A lysine lies beside a patch of phenylalanines on the strands of the target, a DUF3224 domain-containing protein, placing a positive charge next to a nonpolar surface.

Target sequence: MEEDNMSLSARFRVDGFEPRHVTGLDVDWVSVLTFAKTFTDGILGHASTLFMSAGDEGARSYVATERITGRTDDGRQGSITVQHGGLESDPASWFGHIVPKTGTDDFADWSGSARILHDDQGAYFEITLT

Starting sequence of the 70-residue minibinder: MKVLTKEMLELLSMLLMDDGAADEAGQRIREHVKNGGSPEESEKLYEFLRKRYPEYMDLVENYLRRKREQ

Backbone model:
């Protein structure tokens, strides 16, 4: 009875960001940014992130859709799409999912969770394949 | 002496959420905004953020500098 679930930690840094204007939505209740990321451990590669945030002063939330392209230590390579988010004030609300059937190449069948966590070394995705 | 502007704090809050650390630093930022932060408290918060998240501070300061040059 062998379990084939895999876990890995994929560390990243943010290389840059850009606030984005959404045509037809000139309002102050939502902010939209794009991020460029480099993945430095677990997955070596890059990502583009579309990030939306609403609320302020203790009630902020975010959701993001992110495309990660890179290579794992065992030589597999490809892309995945992740959606993640949460309420700033409620850690139990934080979530992250690999969007099924969006992977390419060696990641074509990847699905499962992909939550952002933080430790003494910084931010990482905790990825659990299912 | 660097001053934490409202725009700077807002951008930092969003970057810190994507970092997964929003509860700790985000709360200090929110308390600073809510309480009107004295110059001394602003300087201390700046130094905390600069020490703890130097790369995010660089990203935000560089963005704001480039924005002013446009």
């Amino acid at each position: 009875m062998e379990e084939d679930n895999m876990s890995l930690s994929a560390r990243f840094r943010v290389d840059g960001f850009e606030p984005r204007h959404v045509t037809g939505l000139d309002v102050d209740w939502v902010s939209v940014l794009t991020f460029a990321k480099t993945f430095t451990d677990g997955i070596l590669g890059h990502a583009s992130t579309l990030f939306m945030s609403a609320g302020d002063e203790g009630a902020r939330s975010y959701v993001a859709t992110e495309r990660i392209t890179g290579r794992t230590d065992d030589g597999r390579q490809g892309s995945i799409t992740v959606q993640h988010g949460g309420l700033e004030s409620d850690p139990a609300s934080w979530f992250g999912h690999i969007v099924p059937k969006t992977g390419t190449d060696d990641f074509a069948d990847w699905s499962g969770s992909a939550r952002i966590l933080h430790d003494d070394q910084g931010a990482y995705f905790e990825i659990t394949l299912t | 002496m660097k001053v934490l502007t409202k725009e700077m704090l807002e951008l930092l809050s969003m970057l810190l959420m994507d970092d997964g650390a929003a509860d700790e630093a985000g709360q200090r930022i929110r308390e600073h905004v809510k309480n009107g932060g004295s110059p001394e408290e602003s300087e201390k918060l700046y130094e905390f953020l600069r020490k703890r998240y130097p790369e995010y501070m660089d990203l935000v300061e560089n963005y704001l500098r480039r924005k002013r040059e446009q």

All structures and effects described here are computational predictions, judged at the interface, and none is measured.

The binder's first helix sets M14, L15 and M17 against the target and pairs D18 with that lysine, target K37. Its fourth helix covers target V14 and F17.

From what the model says, R30F likely has little effect on binding. In the second helix, arginine forms a salt bridge with target E88, whereas phenylalanine rests against target E57 and G58. The bridge appears dispensable, and the starting sequence remains the best design so far.

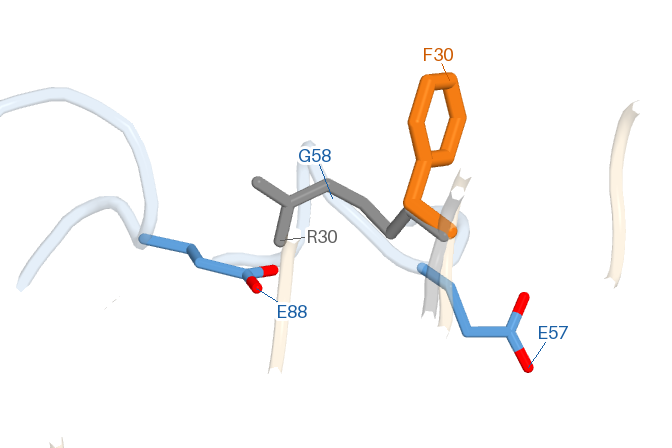
R30F beside target E57, G58 and E88, with the old side chain gray, the new one orange and target residues blue. Throughout, dashed lines are the polar contacts of just the one model drawn; the text follows the consensus of the predictions, so the two can differ.

For E10I/D18E/A22N, predicted binding goes up. Glutamate at binder position 18 keeps the salt bridge to target K37 and now also lies against that residue, between target F35 and F51, still near the like charge of E66. Position 10 only grazes target R60, and position 22 has no steady partner before or after. The extra methylene may seat the acid better, but the substitutions are not tested separately. All three are carried forward.

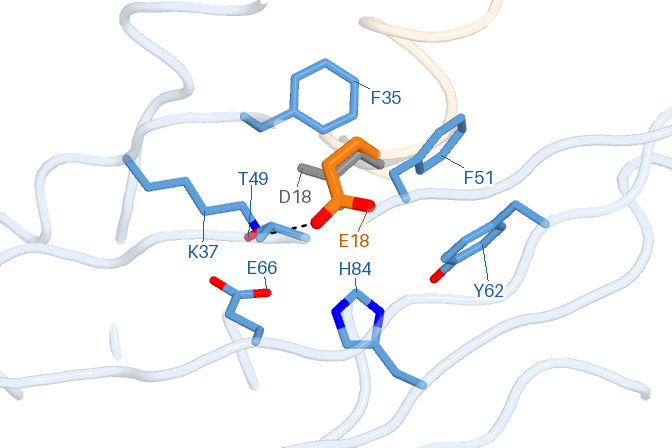
D18E among target F35, K37, F51 and E66.

R52K/L59F/Y63Q is predicted to weaken binding greatly. In the fourth helix, glutamine gives up the tyrosine's close fit against target F17 and P19, while F59 keeps target F17 but loses D15 and G16. Position 52 loses only a glancing contact. A poorer fit along the fourth helix is the likely cause.

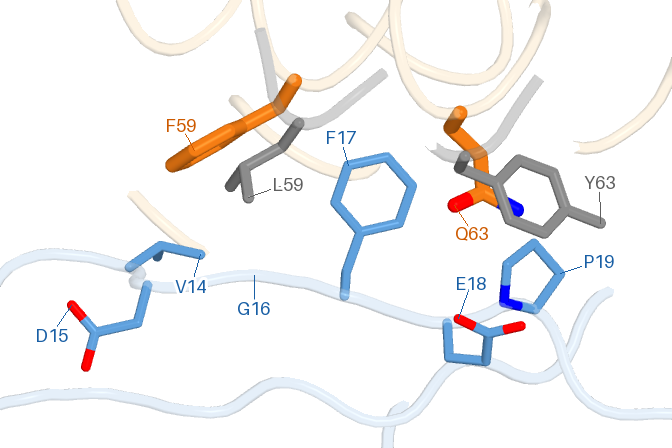
L59F and Y63Q along the target strand from V14 to P19.

After I10D/R52T/V60F, the computed affinity is much lower. D10 gains a salt bridge with target R60 but approaches the negative E57, T52 has no steady contact, and F60 meets target F17 as valine does. Binder D19 also loses its hydrogen bonding to target H118. Whichever change is responsible, a new salt bridge does not make up for it.

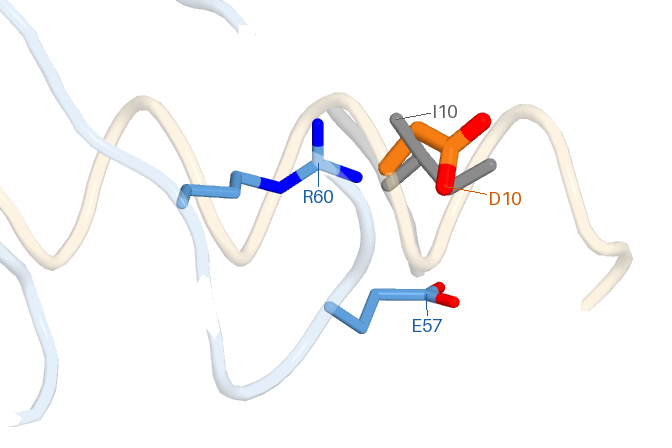
I10D with target E57 and R60.

According to the model, M17I likely leaves binding about the same. Isoleucine retains the methionine's contacts with target R60, Y62, E88 and W94 and adds F51. This first-helix position seems to accept either hydrophobic shape, and methionine stays.

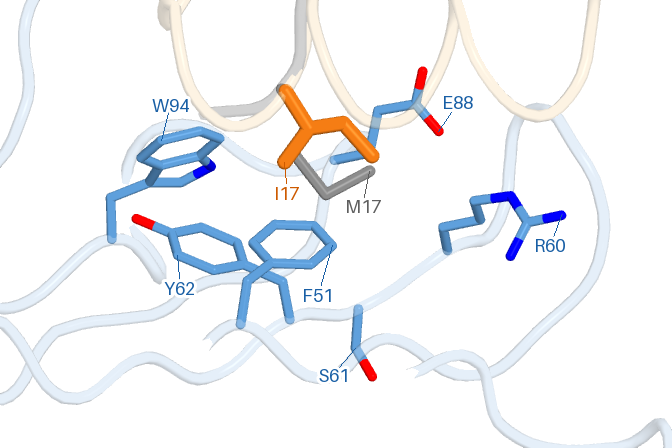
M17I among target F51, R60, Y62, E88 and W94.

With D19P/L59A/Y63F, predicted binding falls sharply. The mutant cannot be placed reliably on the target, so its contacts offer no explanation. On general grounds, proline may disturb the end of the first helix, and alanine removes much of the side chain covering target D15, G16 and F17.

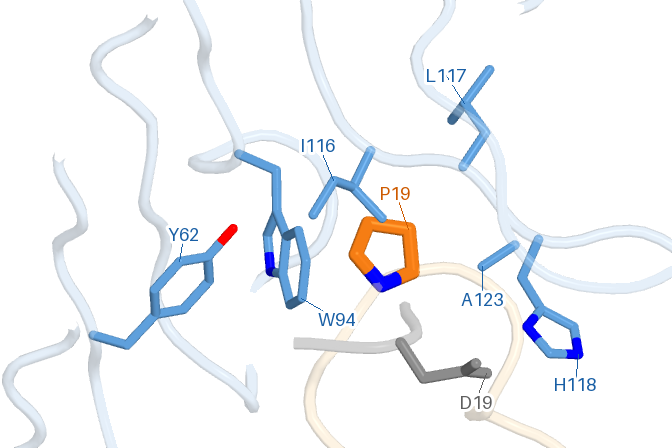
D19P near target I116, H118 and A123, with the mutant laid onto the earlier design's pose.

M14Y has almost no effect on modelled binding. Tyrosine occupies the same patch of target S31, L33, F51 and S53 and adds a hydrogen bond to S31. That bond may merely repay the cost of taking the hydroxyl out of water, and the substitution is not kept.

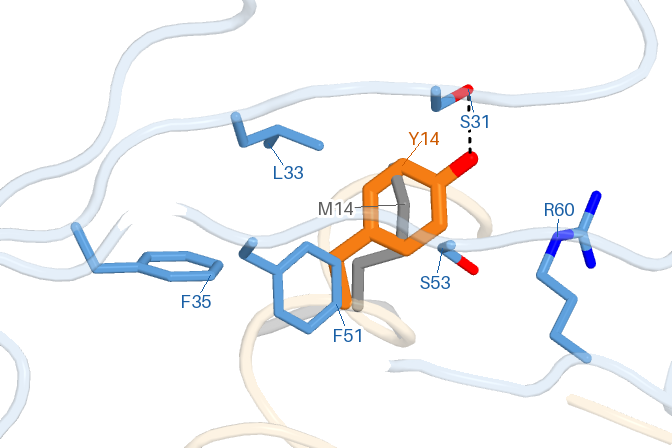
M14Y against target S31, L33, F51 and S53.

After D19V, the expected affinity is higher. At the end of the first helix, hydrogen bonding to target H118 gives way to nonpolar contact with H118 and A123. A compact hydrophobic group is probably cheaper to bury here than a carboxylate, even one that makes hydrogen bonds. The gain belongs to this single substitution, and the mutant becomes the best design so far.

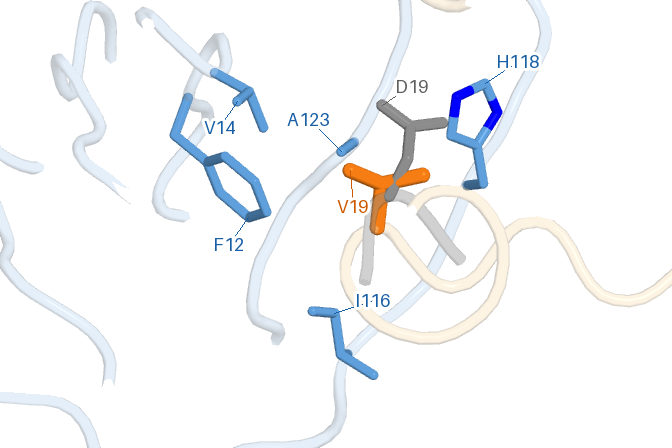
D19V near target V14, I116, H118 and A123.

The model suggests that A21V makes little difference to binding. Alanine and valine in this binder loop both touch target H118, and the added bulk finds no new partner. Alanine is retained.

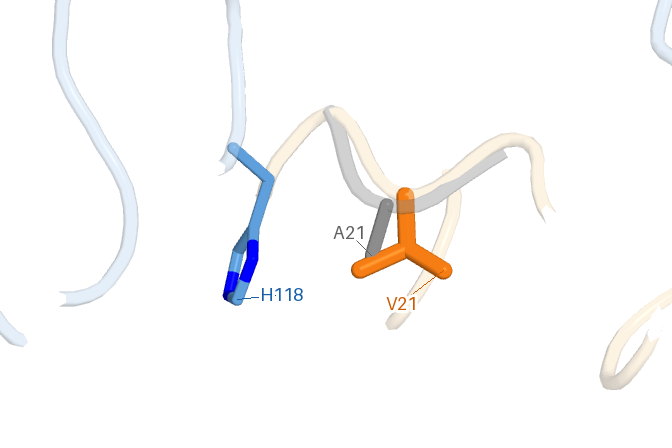
A21V beside target H118.

For V19L/Y56W/Y63A, predicted binding goes down. L19 reaches target V14 in place of H118, W56 loses the tyrosine's hydrogen bond to that histidine and only brushes it, and A63 keeps target F17 but loses P19. The looser hold on H118 and the missing ring at position 63 may both contribute.

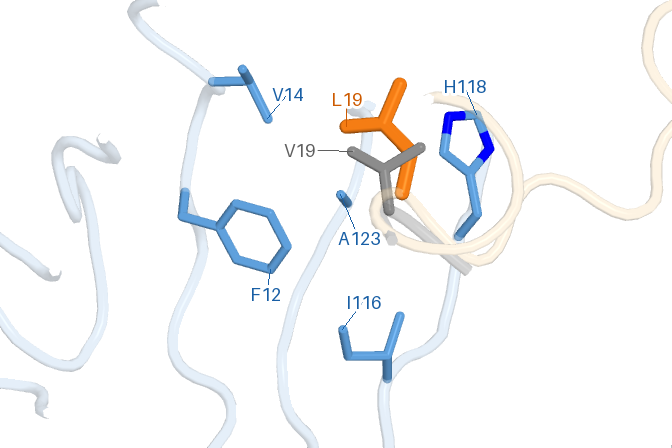
V19L with target V14, H118 and A123.

M14L/A21V/R50K leaves computed binding essentially unchanged and is not adopted. Leucine keeps target L33 and F51 while giving up S31 and S53, which suggests that the nonpolar half of this patch matters more. V21 again touches target H118, and position 50 makes no steady contact with either side chain.

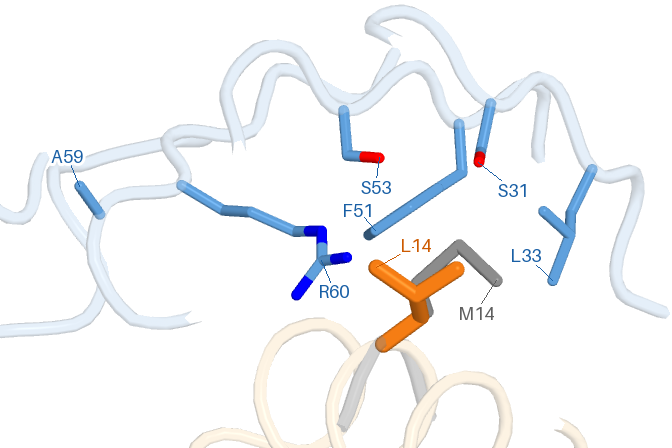
M14L near target S31, L33, F51 and S53.

After S13A, the predicted affinity is about the same. Removing the hydroxyl ends a hydrogen bond from the first helix to the backbone of target A59. Water may serve that loop equally well, but with nothing gained, serine stays.

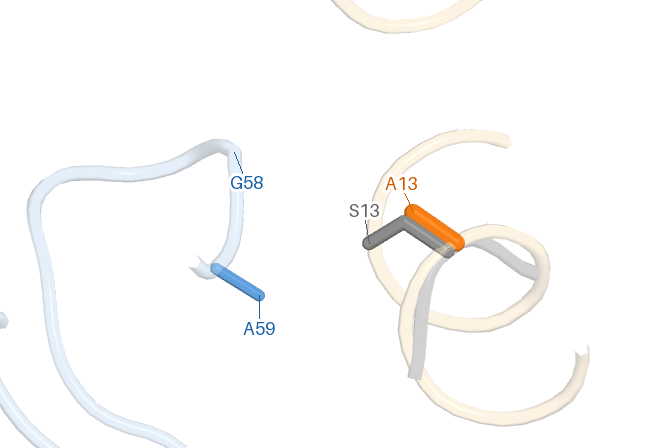
S13A beside target G58 and A59.

From what the model says, L59F likely diminishes binding. In the best design so far, leucine rests on target V14, and the ring extends this contact to D15 and G16. The contacts do not explain the loss, but they show that touching more of the target need not help.

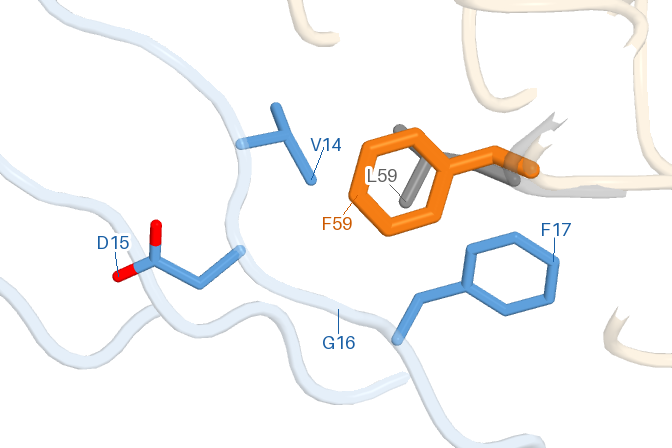
L59F along target V14, D15, G16 and F17.

With L15Y, modelled binding drops. Tyrosine keeps the leucine's contacts with target V14 and F35 and reaches F17, while binder L11 loses its own contact with F17. The larger, more polar side chain may be displacing its neighbor in the first helix.

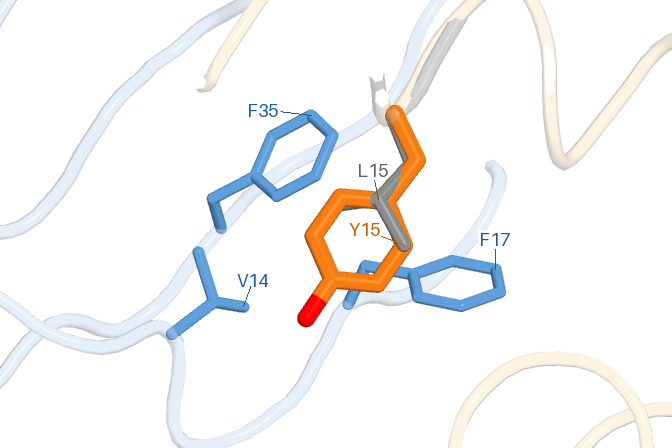
L15Y among target V14, F17 and F35.

E18P/G20L/L59V is expected to weaken binding severely. Proline forfeits the salt bridge to target K37 and the contacts with F35 and F51, lying instead against Y62 and I116. L20 finds no steady partner, and position 59 shifts from target V14 to G16 and F17. The lost charge and a distorted first helix are plausible causes, although the other substitutions may share the blame.

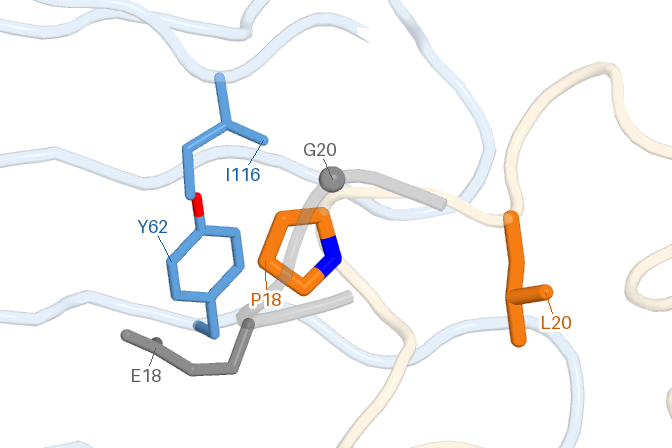
E18P and G20L with target Y62 and I116, the old binder laid onto the new pose.

After Y63F, the computed affinity is much the same. Phenylalanine covers target F17 and P19 just as tyrosine does, so the ring appears sufficient without its hydroxyl. The best design so far keeps tyrosine.

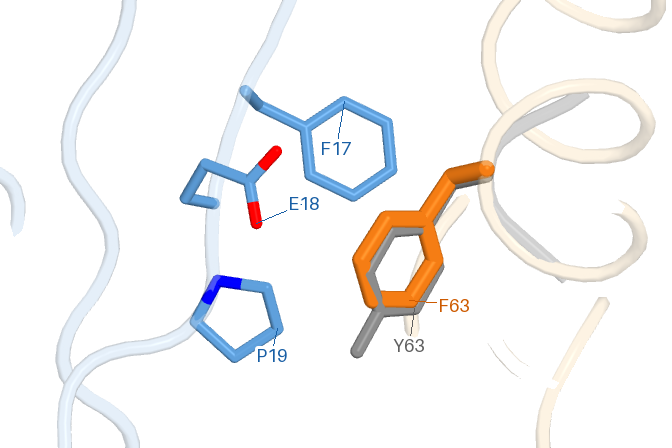
Y63F against target F17, E18 and P19.

The model indicates that V19I/Q27H/Y56F likely reduces binding. Isoleucine preserves the contacts with target H118 and A123, and position 27 loses only a faint contact with target E88. F56 cannot form the tyrosine's hydrogen bond to target H118 and moves to V14. That loss is a reasonable explanation, though no mutant isolates it.

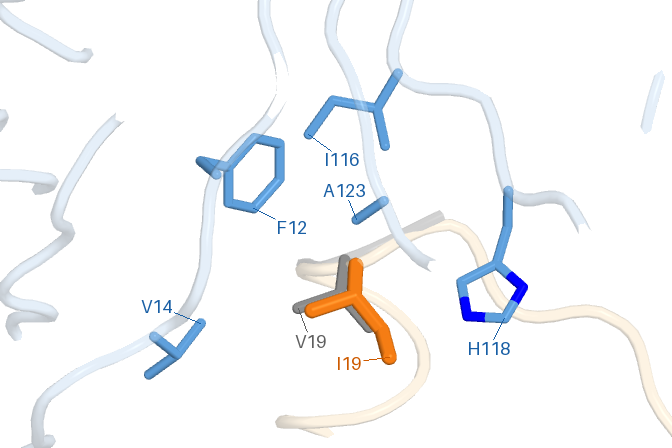
V19I near target V14, H118 and A123.

For K6R/A21L/V33I, predicted binding stays put. Position 6 trades a salt bridge with target E57 for a hydrogen bond to the backbone of D56. L21 still touches target H118, and I33 still touches target E57. These look like even exchanges, and none is carried forward.

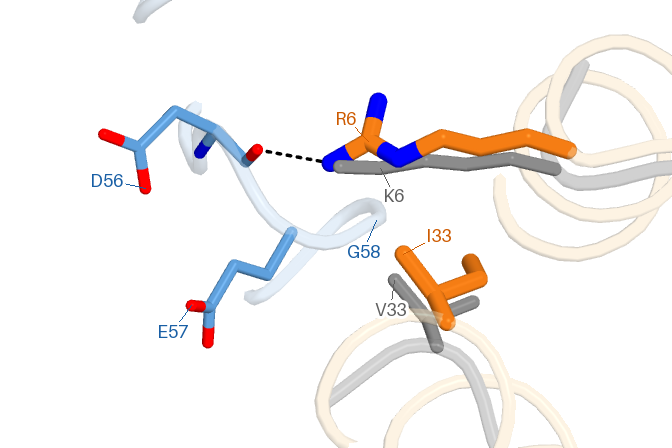
V33I and K6R beside target D56, E57 and G58.

A21S is predicted to have no appreciable effect on binding and is not kept. Serine meets target H118 as alanine, valine and leucine do, so this loop position seems fairly indifferent to size and polarity.

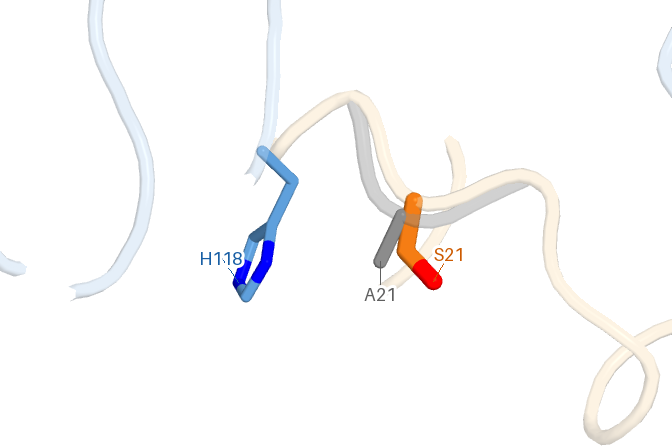
A21S next to target H118.

The best design overall is E10I/D18E/D19V/A22N. It is predicted to bind far better than the starting design, and its interface is modelled with confidence.

Final sequence: MKVLTKEMLILLSMLLMEVGANDEAGQRIREHVKNGGSPEESEKLYEFLRKRYPEYMDLVENYLRRKREQ

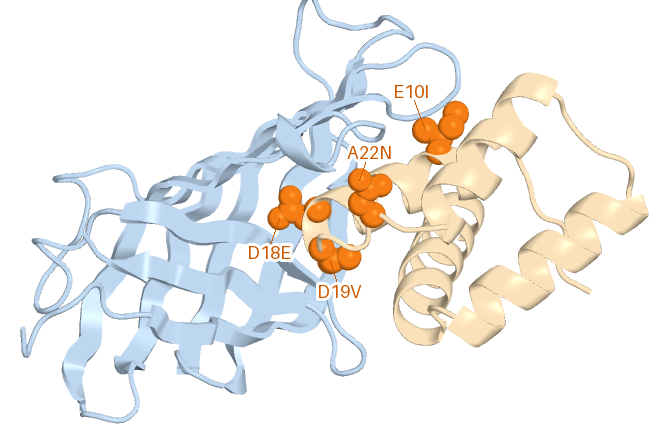
The final complex, with the target pale blue, the binder pale orange and side chains that differ from the start as orange spheres.

The predictions favor a largely hydrophobic first helix carrying an acid that reaches target K37. Glutamate fills that role at binder position 18, although it shares its credit with I10 and N22, the latter of which meets target W94 and the backbone of E88 in the final complex. The clearest preference is for valine over aspartate at position 19, against target H118 and A123. Position 15 favors leucine over tyrosine, whereas positions 14 and 17 accept more than one sizable, mostly nonpolar side chain.

In the fourth helix, the predictions favor leucine over phenylalanine at position 59. Less certainly, because the evidence comes from combined substitutions, they favor a tyrosine at 56 to hydrogen-bond with target H118 and an aromatic ring at 63 to cover target F17 and P19. Binder positions 6, 13, 21, 30 and 33 tolerate the changes tried. The changes to avoid are the bulky rings at 15 and 59 and, with the same caution about combinations, proline at 18 or 19 and loss of the ring at 63.